Designing a nanobody against a Streptomyces acyl carrier protein

The target is an acyl carrier protein from Streptomyces: MATTRRETLEDLIHWRRDLPELRAALRRHTGPATVTFTRSHAAAALERTIAGLAIPSQLAAWTQAVHFEEDVDINDNDLDLLTQFLLELSTPELFTPVTLATCQHWLVRLRSTLDG

The starting nanobody, numbered sequentially rather than by an antibody scheme, is: DVQLQESGGGSVQAGGSLTLSCTASGLESGRYLMGWYRQAPGKERELIATIFNKGTTAYKDSVQGRFIITRDNTGDNTKSTVTLQMNRLKPEDTAVYYCNTWDYYEDRDTWGQGTRVTVSS

The two are predicted to dock like this:
């Protein structure tokens, strides 16, 4: 079982456990820890949802948890892109509902490397 | 317990500006999300602006570019002030505006008393 805040944050960004369990652990674990959220983490969560291993509402809740945690840093190279990803999927009230079409659209955006 | 104190509402002509302020006290650091909602007559309360712990902001399309949410992080960890600067106001912005805090871990909202904004043409 994960026993440190860093390990729990890693489990969060990799979506290795159910959110209620992760929330409870993060509430209990204090102290300095930092993990980095990357395109790979976002893409994996989208793929999980497209594959039917999670439903869109679970993806939205997971994204909200990732966006809420101050100790989850965003990869510098993709700051704007991943910030928009987190914002749009965590706050559907202000954007559009999270659907499988949304997931497919975002997966294409995250995998685009045309800019080099 | 979280307590909210709102101020800044009133009446203005279309095109005018108002600033709403909300001071939340009794906060536990890193635990709450803050934002502004509004409720026009006969409508449901709607989220219009929010500010995240990391400082990112999000807005409803109808206010994007006209409203600015900011958060004062220079104070005590148990207090936070969130401001909504409302520019180029339109009659359709007429509503009661509510400050909100959301306790992420308890899934609990705390609401301000509501601040009336009236925009006349």
């Amino acid at each position: 079982m994960a026993t440190t805040r860093r390990e729990t944050l890693e489990d969060l960004i990799h979506w290795r456990r159910d959110l209620p369990e992760l929330r409870a652990a993060l509430r209990r674990h204090t102290g300095p820890a930092t993990v980095t959220f990357t395109r790979s983490h976002a893409a994996a969560a989208l793929e999980r949802t497209i594959a039917g291993l999670a439903i869109p509402s679970q993806l939205a809740a997971w994204t909200q948890a990732v966006h809420f945690e101050e100790d989850v840093d965003i990869n510098d190279n993709d700051l704007d892109l991943l910030t928009q990803f987190l914002l749009e999927l965590s706050t559907p009230e202000l954007f559009t509902p999270v659907t499988l079409a949304t997931c497919q659209h975002w997966l294409v955006r995250l995998r685009s490397t045309l800019d080099g | 317990d979280v307590q909210l104190q709102e101020s800044g509402g009133g009446s203005v002509q279309a095109g005018g500006s108002l600033t709403l302020s909300c001071t939340a006290s009794g906060l536990e650091s890193g635990r709450y999300l803050m934002g502004w909602y509004r409720q026009a007559p006969g409508k449901e309360r709607e989220l219009i602006a929010t500010i995240f712990n990391k400082g990112t902001t999000a807005y409803k399309d109808s206010v994007q570019g006209r409203f600015i949410i900011t958060r004062d992080n220079t104070g005590d960890n148990t207090k936070s002030t969130v401001t909504l600067q409302m520019n180029r106001l339109k009659p359709e912005d007429t509503a009661v505006y509510y400050c909100n805090t959301w306790d992420y871990y308890e899934d609990r909202d705390t609401w301000g008393q509501g601040t009336r904004v009236t925009v006349s043409s």

All structures and binding effects here are computed estimates that only experiments could confirm.

Binder mutation E106→D: keep or toss? Either, as predicted binding is about the same. This CDR3 glutamate forms a salt bridge with the target's R27, and the shorter aspartate preserves it. The starting design remains the reference, the best so far, on which each mutant is built.

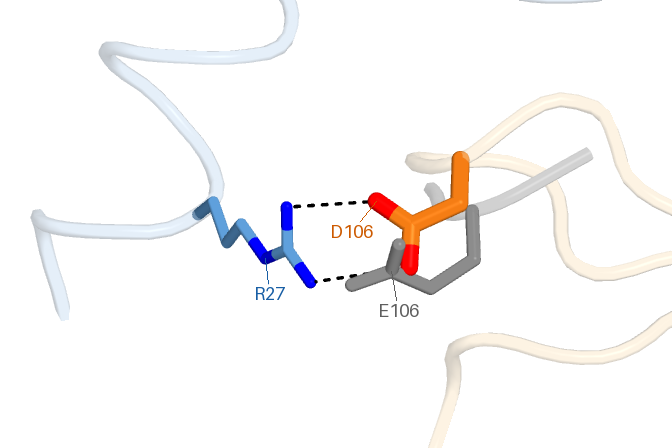
E106→D is shown by target R27, with the old side chain gray, the new one orange and target residues blue. Only one of the repeated predictions is pictured each time, with dashes for its possible hydrogen bonds; the text counts only contacts that most of the models share.

Which way does binding move with Y59→S/Y104→V/Y105→R? Sharply downward, in the prediction. Binder Y59 in CDR2 only grazes target L94, but in CDR3, Y104 rests against target R23, A65 and F68, while Y105 meets R23, R27 and F68 and hydrogen-bonds to E69. The mutant has no reliable pose. Losing both rings while placing a positive charge near target arginines is a plausible cause.

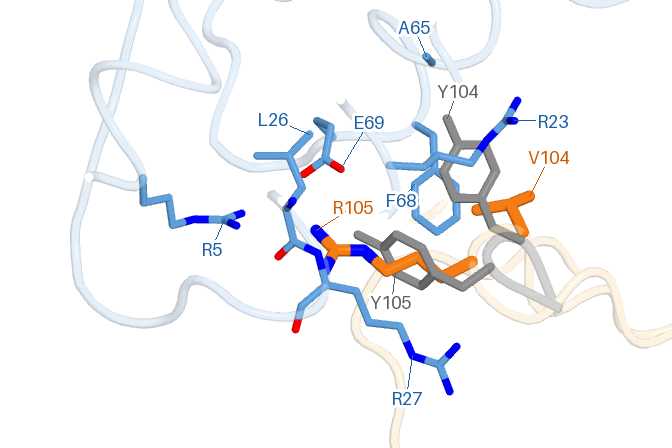
Y104→V and Y105→R are laid onto the reference pose near target R23, R27 and F68.

What is the call on N53→Q/K54→L/Y105→F: keep, cut or indifferent? Cut, because predicted binding is far worse. In CDR2, binder N53 hydrogen-bonds to the target backbone at F68, and K54 does so at H67 and E69. Glutamine changes the reach, leucine has no polar tip, and phenylalanine lacks Y105's hydroxyl. Any of these could matter, but the model cannot place the mutant confidently.

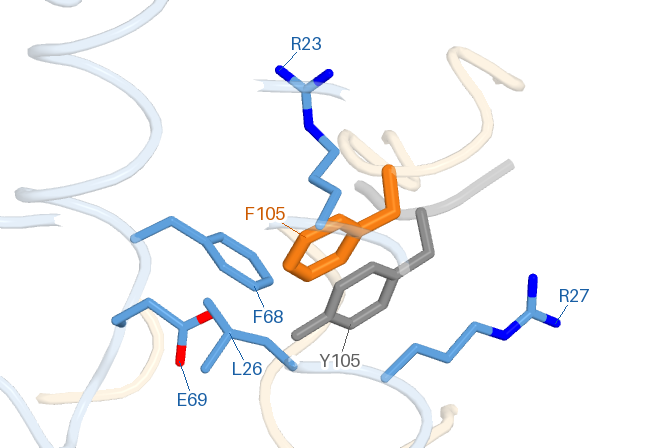
Y105→F is overlaid on the reference pose beside target R27, F68 and E69.

Which binds more strongly, F52→D/T56→S/Y104→E or the reference? The reference, by a wide predicted margin. In CDR2, binder F52 lies against target H67 and L87, and T56 hydrogen-bonds to H67. No dependable pose emerges for the mutant. Serine retains a hydroxyl, so the likelier trouble is trading two aromatic rings for acids, which are costly to bury.

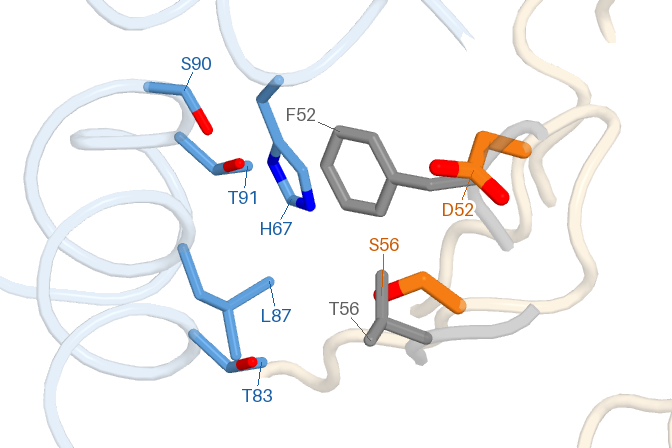
F52→D and T56→S are laid onto the reference pose near target H67 and L87.

Does F52→W weaken binding? No, it is predicted to strengthen it. Where phenylalanine touches target H67 and L87, tryptophan spreads across Q64, H67, F68 and S90. Binder W102 loses its packing on target Q64, but the broader ring seems to more than compensate. This mutant becomes the reference.

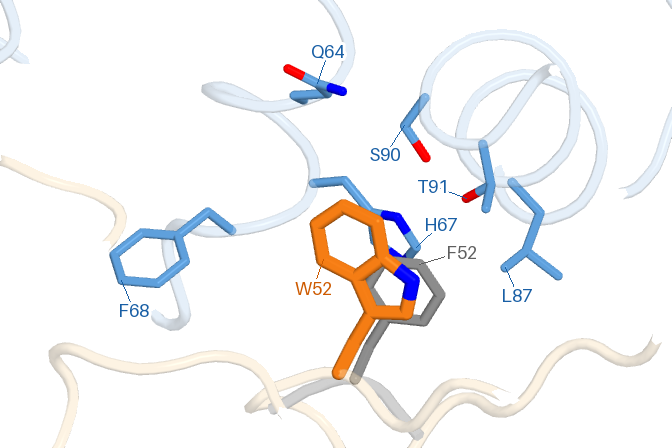
F52→W appears among target Q64, H67, F68, L87 and S90.

Would you keep or toss R31→F/T57→I/Y104→H? Toss, since computed binding worsens. In CDR1, binder R31 sits near the like charge of target R27, whereas phenylalanine leans on E70. Position 57 in CDR2 only brushes target L87 either way, and H104 keeps tyrosine's partners, R23, A65 and F68. These contacts do not explain the decline.

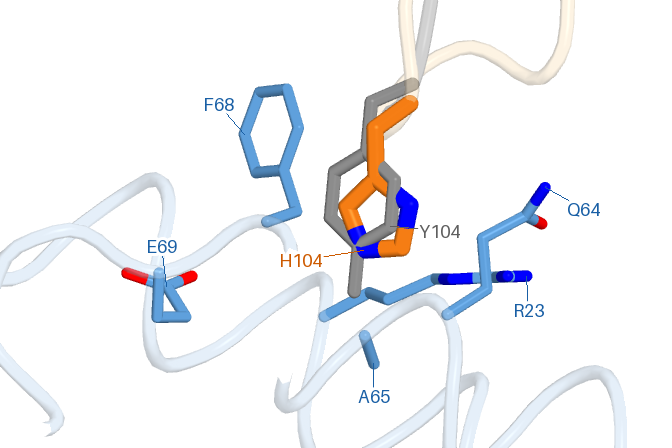
Y104→H is shown beside target R23, A65 and F68.

In which direction does W52→Y/Y104→R/Y105→L shift binding? Steeply down, according to the model, which finds no trustworthy pose. The binder's ring at 52 shrinks, and both CDR3 rings disappear from the patch around target R23 and F68. Arginine at 104 may also repel R23, though the effects cannot be separated.

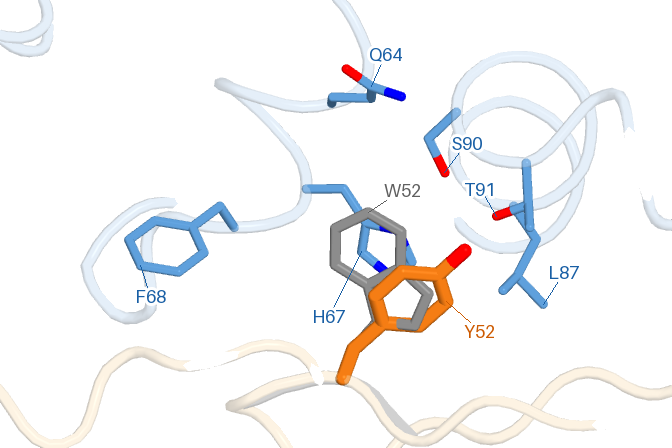
W52→Y is overlaid on the reference pose near target Q64, H67, F68 and S90.

Keep, cut or indifferent on R31→Y/W52→M/K54→I? Cut, as expected binding falls heavily and the pose becomes uncertain. Methionine lacks the flat face of binder W52, and isoleucine cannot reproduce K54's hydrogen bonds, which in this reference reach the target backbone at E69 and V72. Removing R31's charge from near target R27 evidently does not offset the other changes.

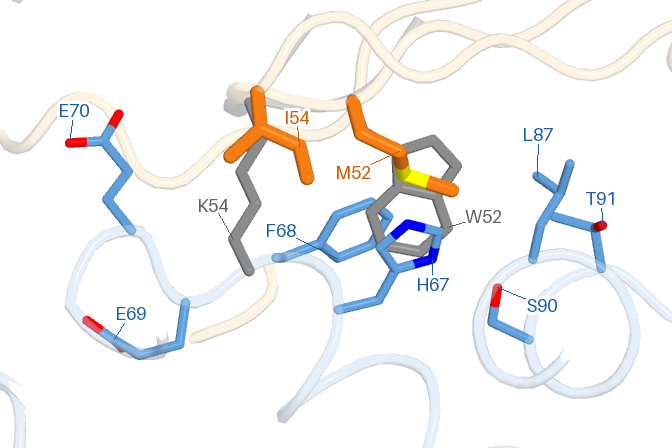
W52→M and K54→I are shown near target H67, F68, E69 and E70.

How does W52→H/T56→K/Y104→Q rank against the reference? The reference is predicted to bind much more strongly. Binder H52 keeps target H67 and F68 but gives up Q64 and S90, and K56 trades the hydrogen bond to H67 for contact with T83. Q104 loses packing on target R23 and A65. New hydrogen bonds form from H52, Q104 and Y105, yet they apparently cannot make up for the losses.

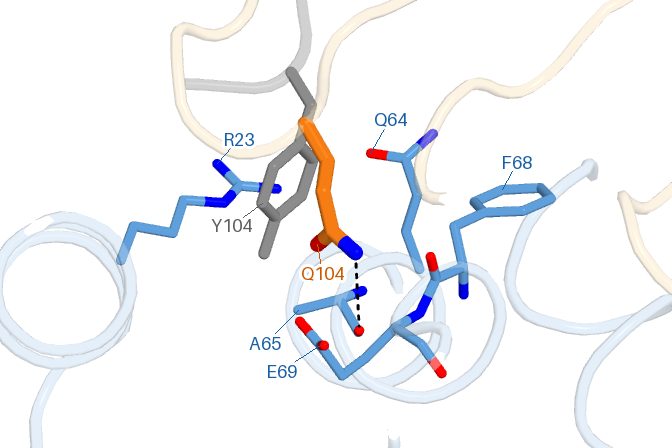
Y104→Q is shown with target R23, A65 and F68.

Does R31→Q/T50→S/Y104→W weaken binding? No, predicted binding looks unaffected, and the reference stays. Binder Q31 removes the like-charge pairing with target R27 and touches F68 and E70, while position 50 in CDR2 remains peripheral. W104 retains tyrosine's partners, reaches target L26 and hydrogen-bonds to R23 through its backbone. Meanwhile, binder T56 loses its hydrogen bond to H67, so gains and losses may cancel.

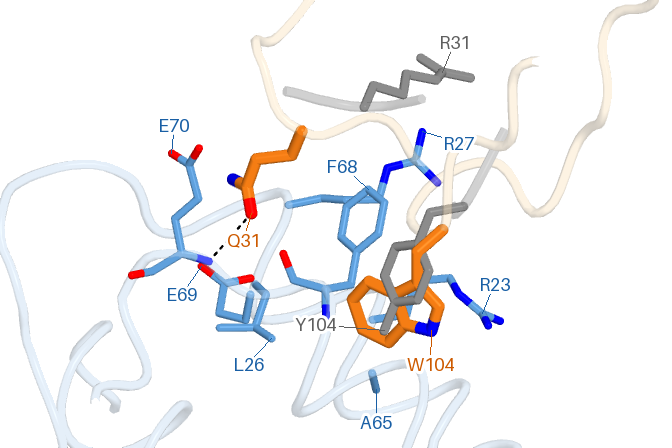
Y104→W and R31→Q are shown near target R23, L26, F68 and E70.

Is G30→R one to keep or toss? Either, with computed binding about level. This CDR1 glycine hardly touches target F68, and the arginine finds no lasting partner. The reference is unchanged.

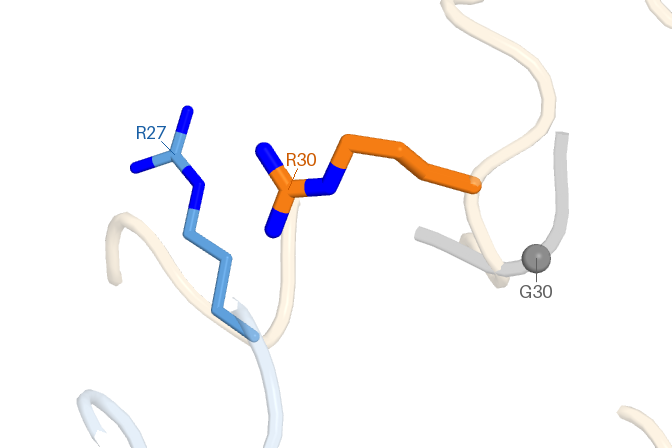
G30→R is shown with target R27.

Does binding go up or down with W52→D? Far down, in the model, with no convincing pose left. This lone mutation replaces the binder's broad ring against target Q64, H67, F68 and S90 with a small acid. Lost packing and the cost of burying a charge probably both contribute.

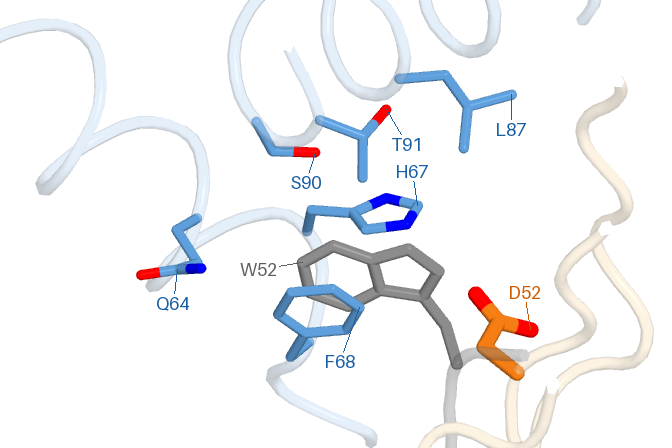
W52→D is shown among target Q64, H67, F68 and S90.

What is your call on G30→R/W102→Y/Y105→E? Keep, because predicted binding improves, making this the reference. Binder R30 now forms a salt bridge with target E70. In CDR3, Y102 settles on target F68, where tryptophan only skimmed Q64, and E105 gives up tyrosine's packing on R23 and F68 but gains a salt bridge with R27. Binder R31 leaves R27 to pair with target E69, although it now nears the positive R5. Better charge matching is a reasonable inference, but no single mutation earns the credit, and G30→R alone made no difference.

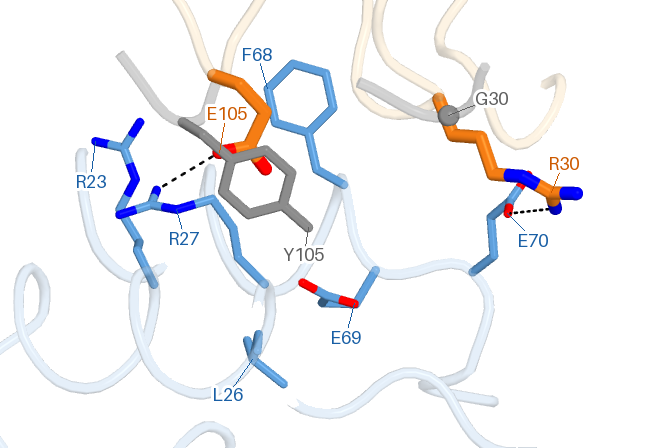
Y105→E and G30→R are shown near target R27, E69 and E70.

Which is the stronger binder, W52→L or the reference? The reference, by far, in the prediction. The mutant cannot be placed with confidence. Leucine is hydrophobic and uncharged, so its failure suggests that the surface around target H67 and F68 needs a broad, flat ring, and that greasiness is not enough.

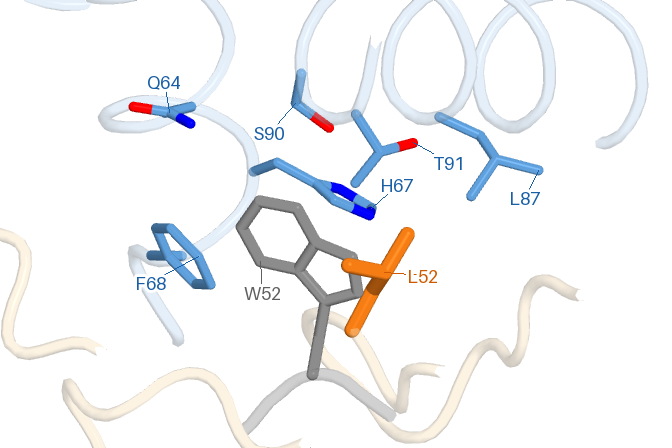
W52→L is shown among target Q64, H67, F68 and S90.

Does Y104→G weaken binding? Yes, and the predicted loss is large. Binder Y104 hydrogen-bonds to target R23 through both backbone and side chain, and nestles against R23, Q64, A65 and F68. Glycine only grazes R23 and F68. Neighboring E105 also loses its salt bridge with target R27, suggesting that the tyrosine helps hold CDR3 in place.

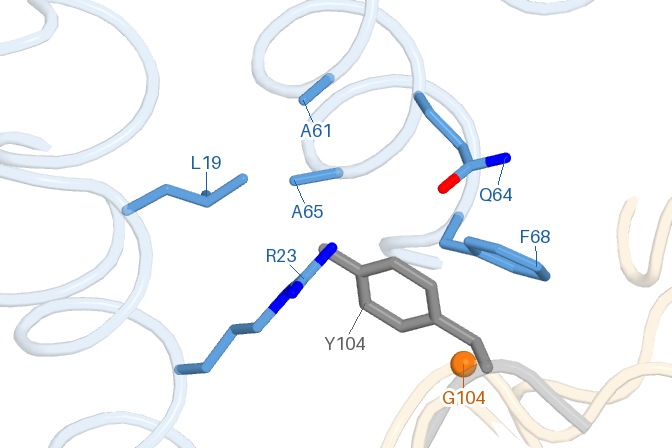
Y104→G is shown with target R23, Q64, A65 and F68.

Keep or toss R31→G/Y104→R/E105→Q? Toss, since modelled binding is far worse and no reliable pose remains. The mutations remove the charges behind binder R31's salt bridge with target E69 and E105's with R27. They also replace the ring at 104 with a positive side chain beside target R23. Each could contribute.

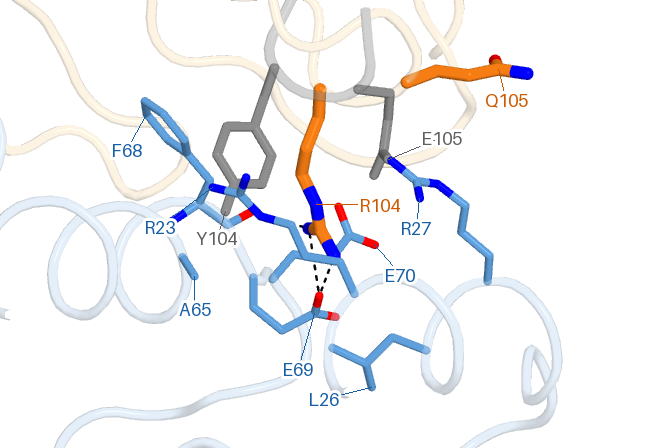
Y104→R and E105→Q are shown near target R23, R27 and F68.

The best design overall carries G30→R/F52→W/W102→Y/Y105→E. It has a confidently modelled interface and is predicted to bind far better than the start.

Its sequence is: DVQLQESGGGSVQAGGSLTLSCTASGLESRRYLMGWYRQAPGKERELIATIWNKGTTAYKDSVQGRFIITRDNTGDNTKSTVTLQMNRLKPEDTAVYYCNTYDYEEDRDTWGQGTRVTVSS

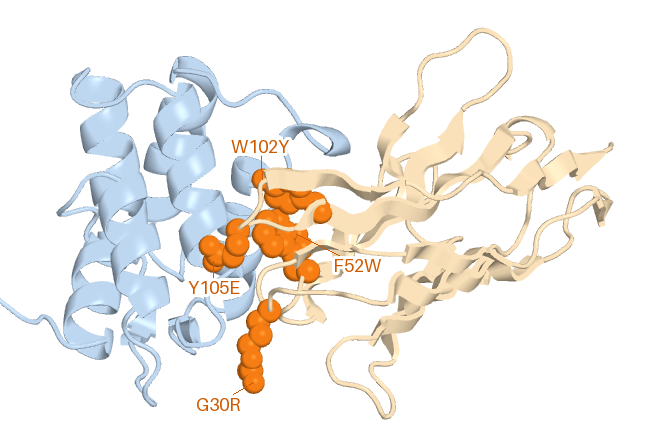
The final complex shows the target in pale blue, the binder in pale orange and the changed side chains as orange spheres.

For this target, the predictions favor large aromatic side chains around its F68. Binder position 52 does best with tryptophan, spanning target Q64, H67, F68 and S90. Position 104 suits tyrosine against target R23 and A65, with tryptophan tolerated in one combination. Binder L33 and Y102 add packing on F68.

Around that core, the favored design matches charges, setting binder arginines at 30 and 31 opposite target E70 and E69, and glutamate at 105 opposite R27, though their individual worth is unresolved. It retains hydrogen bonds from binder N53 and K54 to the target backbone and from T56 to H67, while binder L47 and A58 cover the hydrophobic patch of target L87, L94 and F95.

Above all, the predictions argue against giving up the ring at binder position 52 or 104. Aspartate or leucine at 52, or glycine at 104, is enough on its own to cause a large computed loss of binding.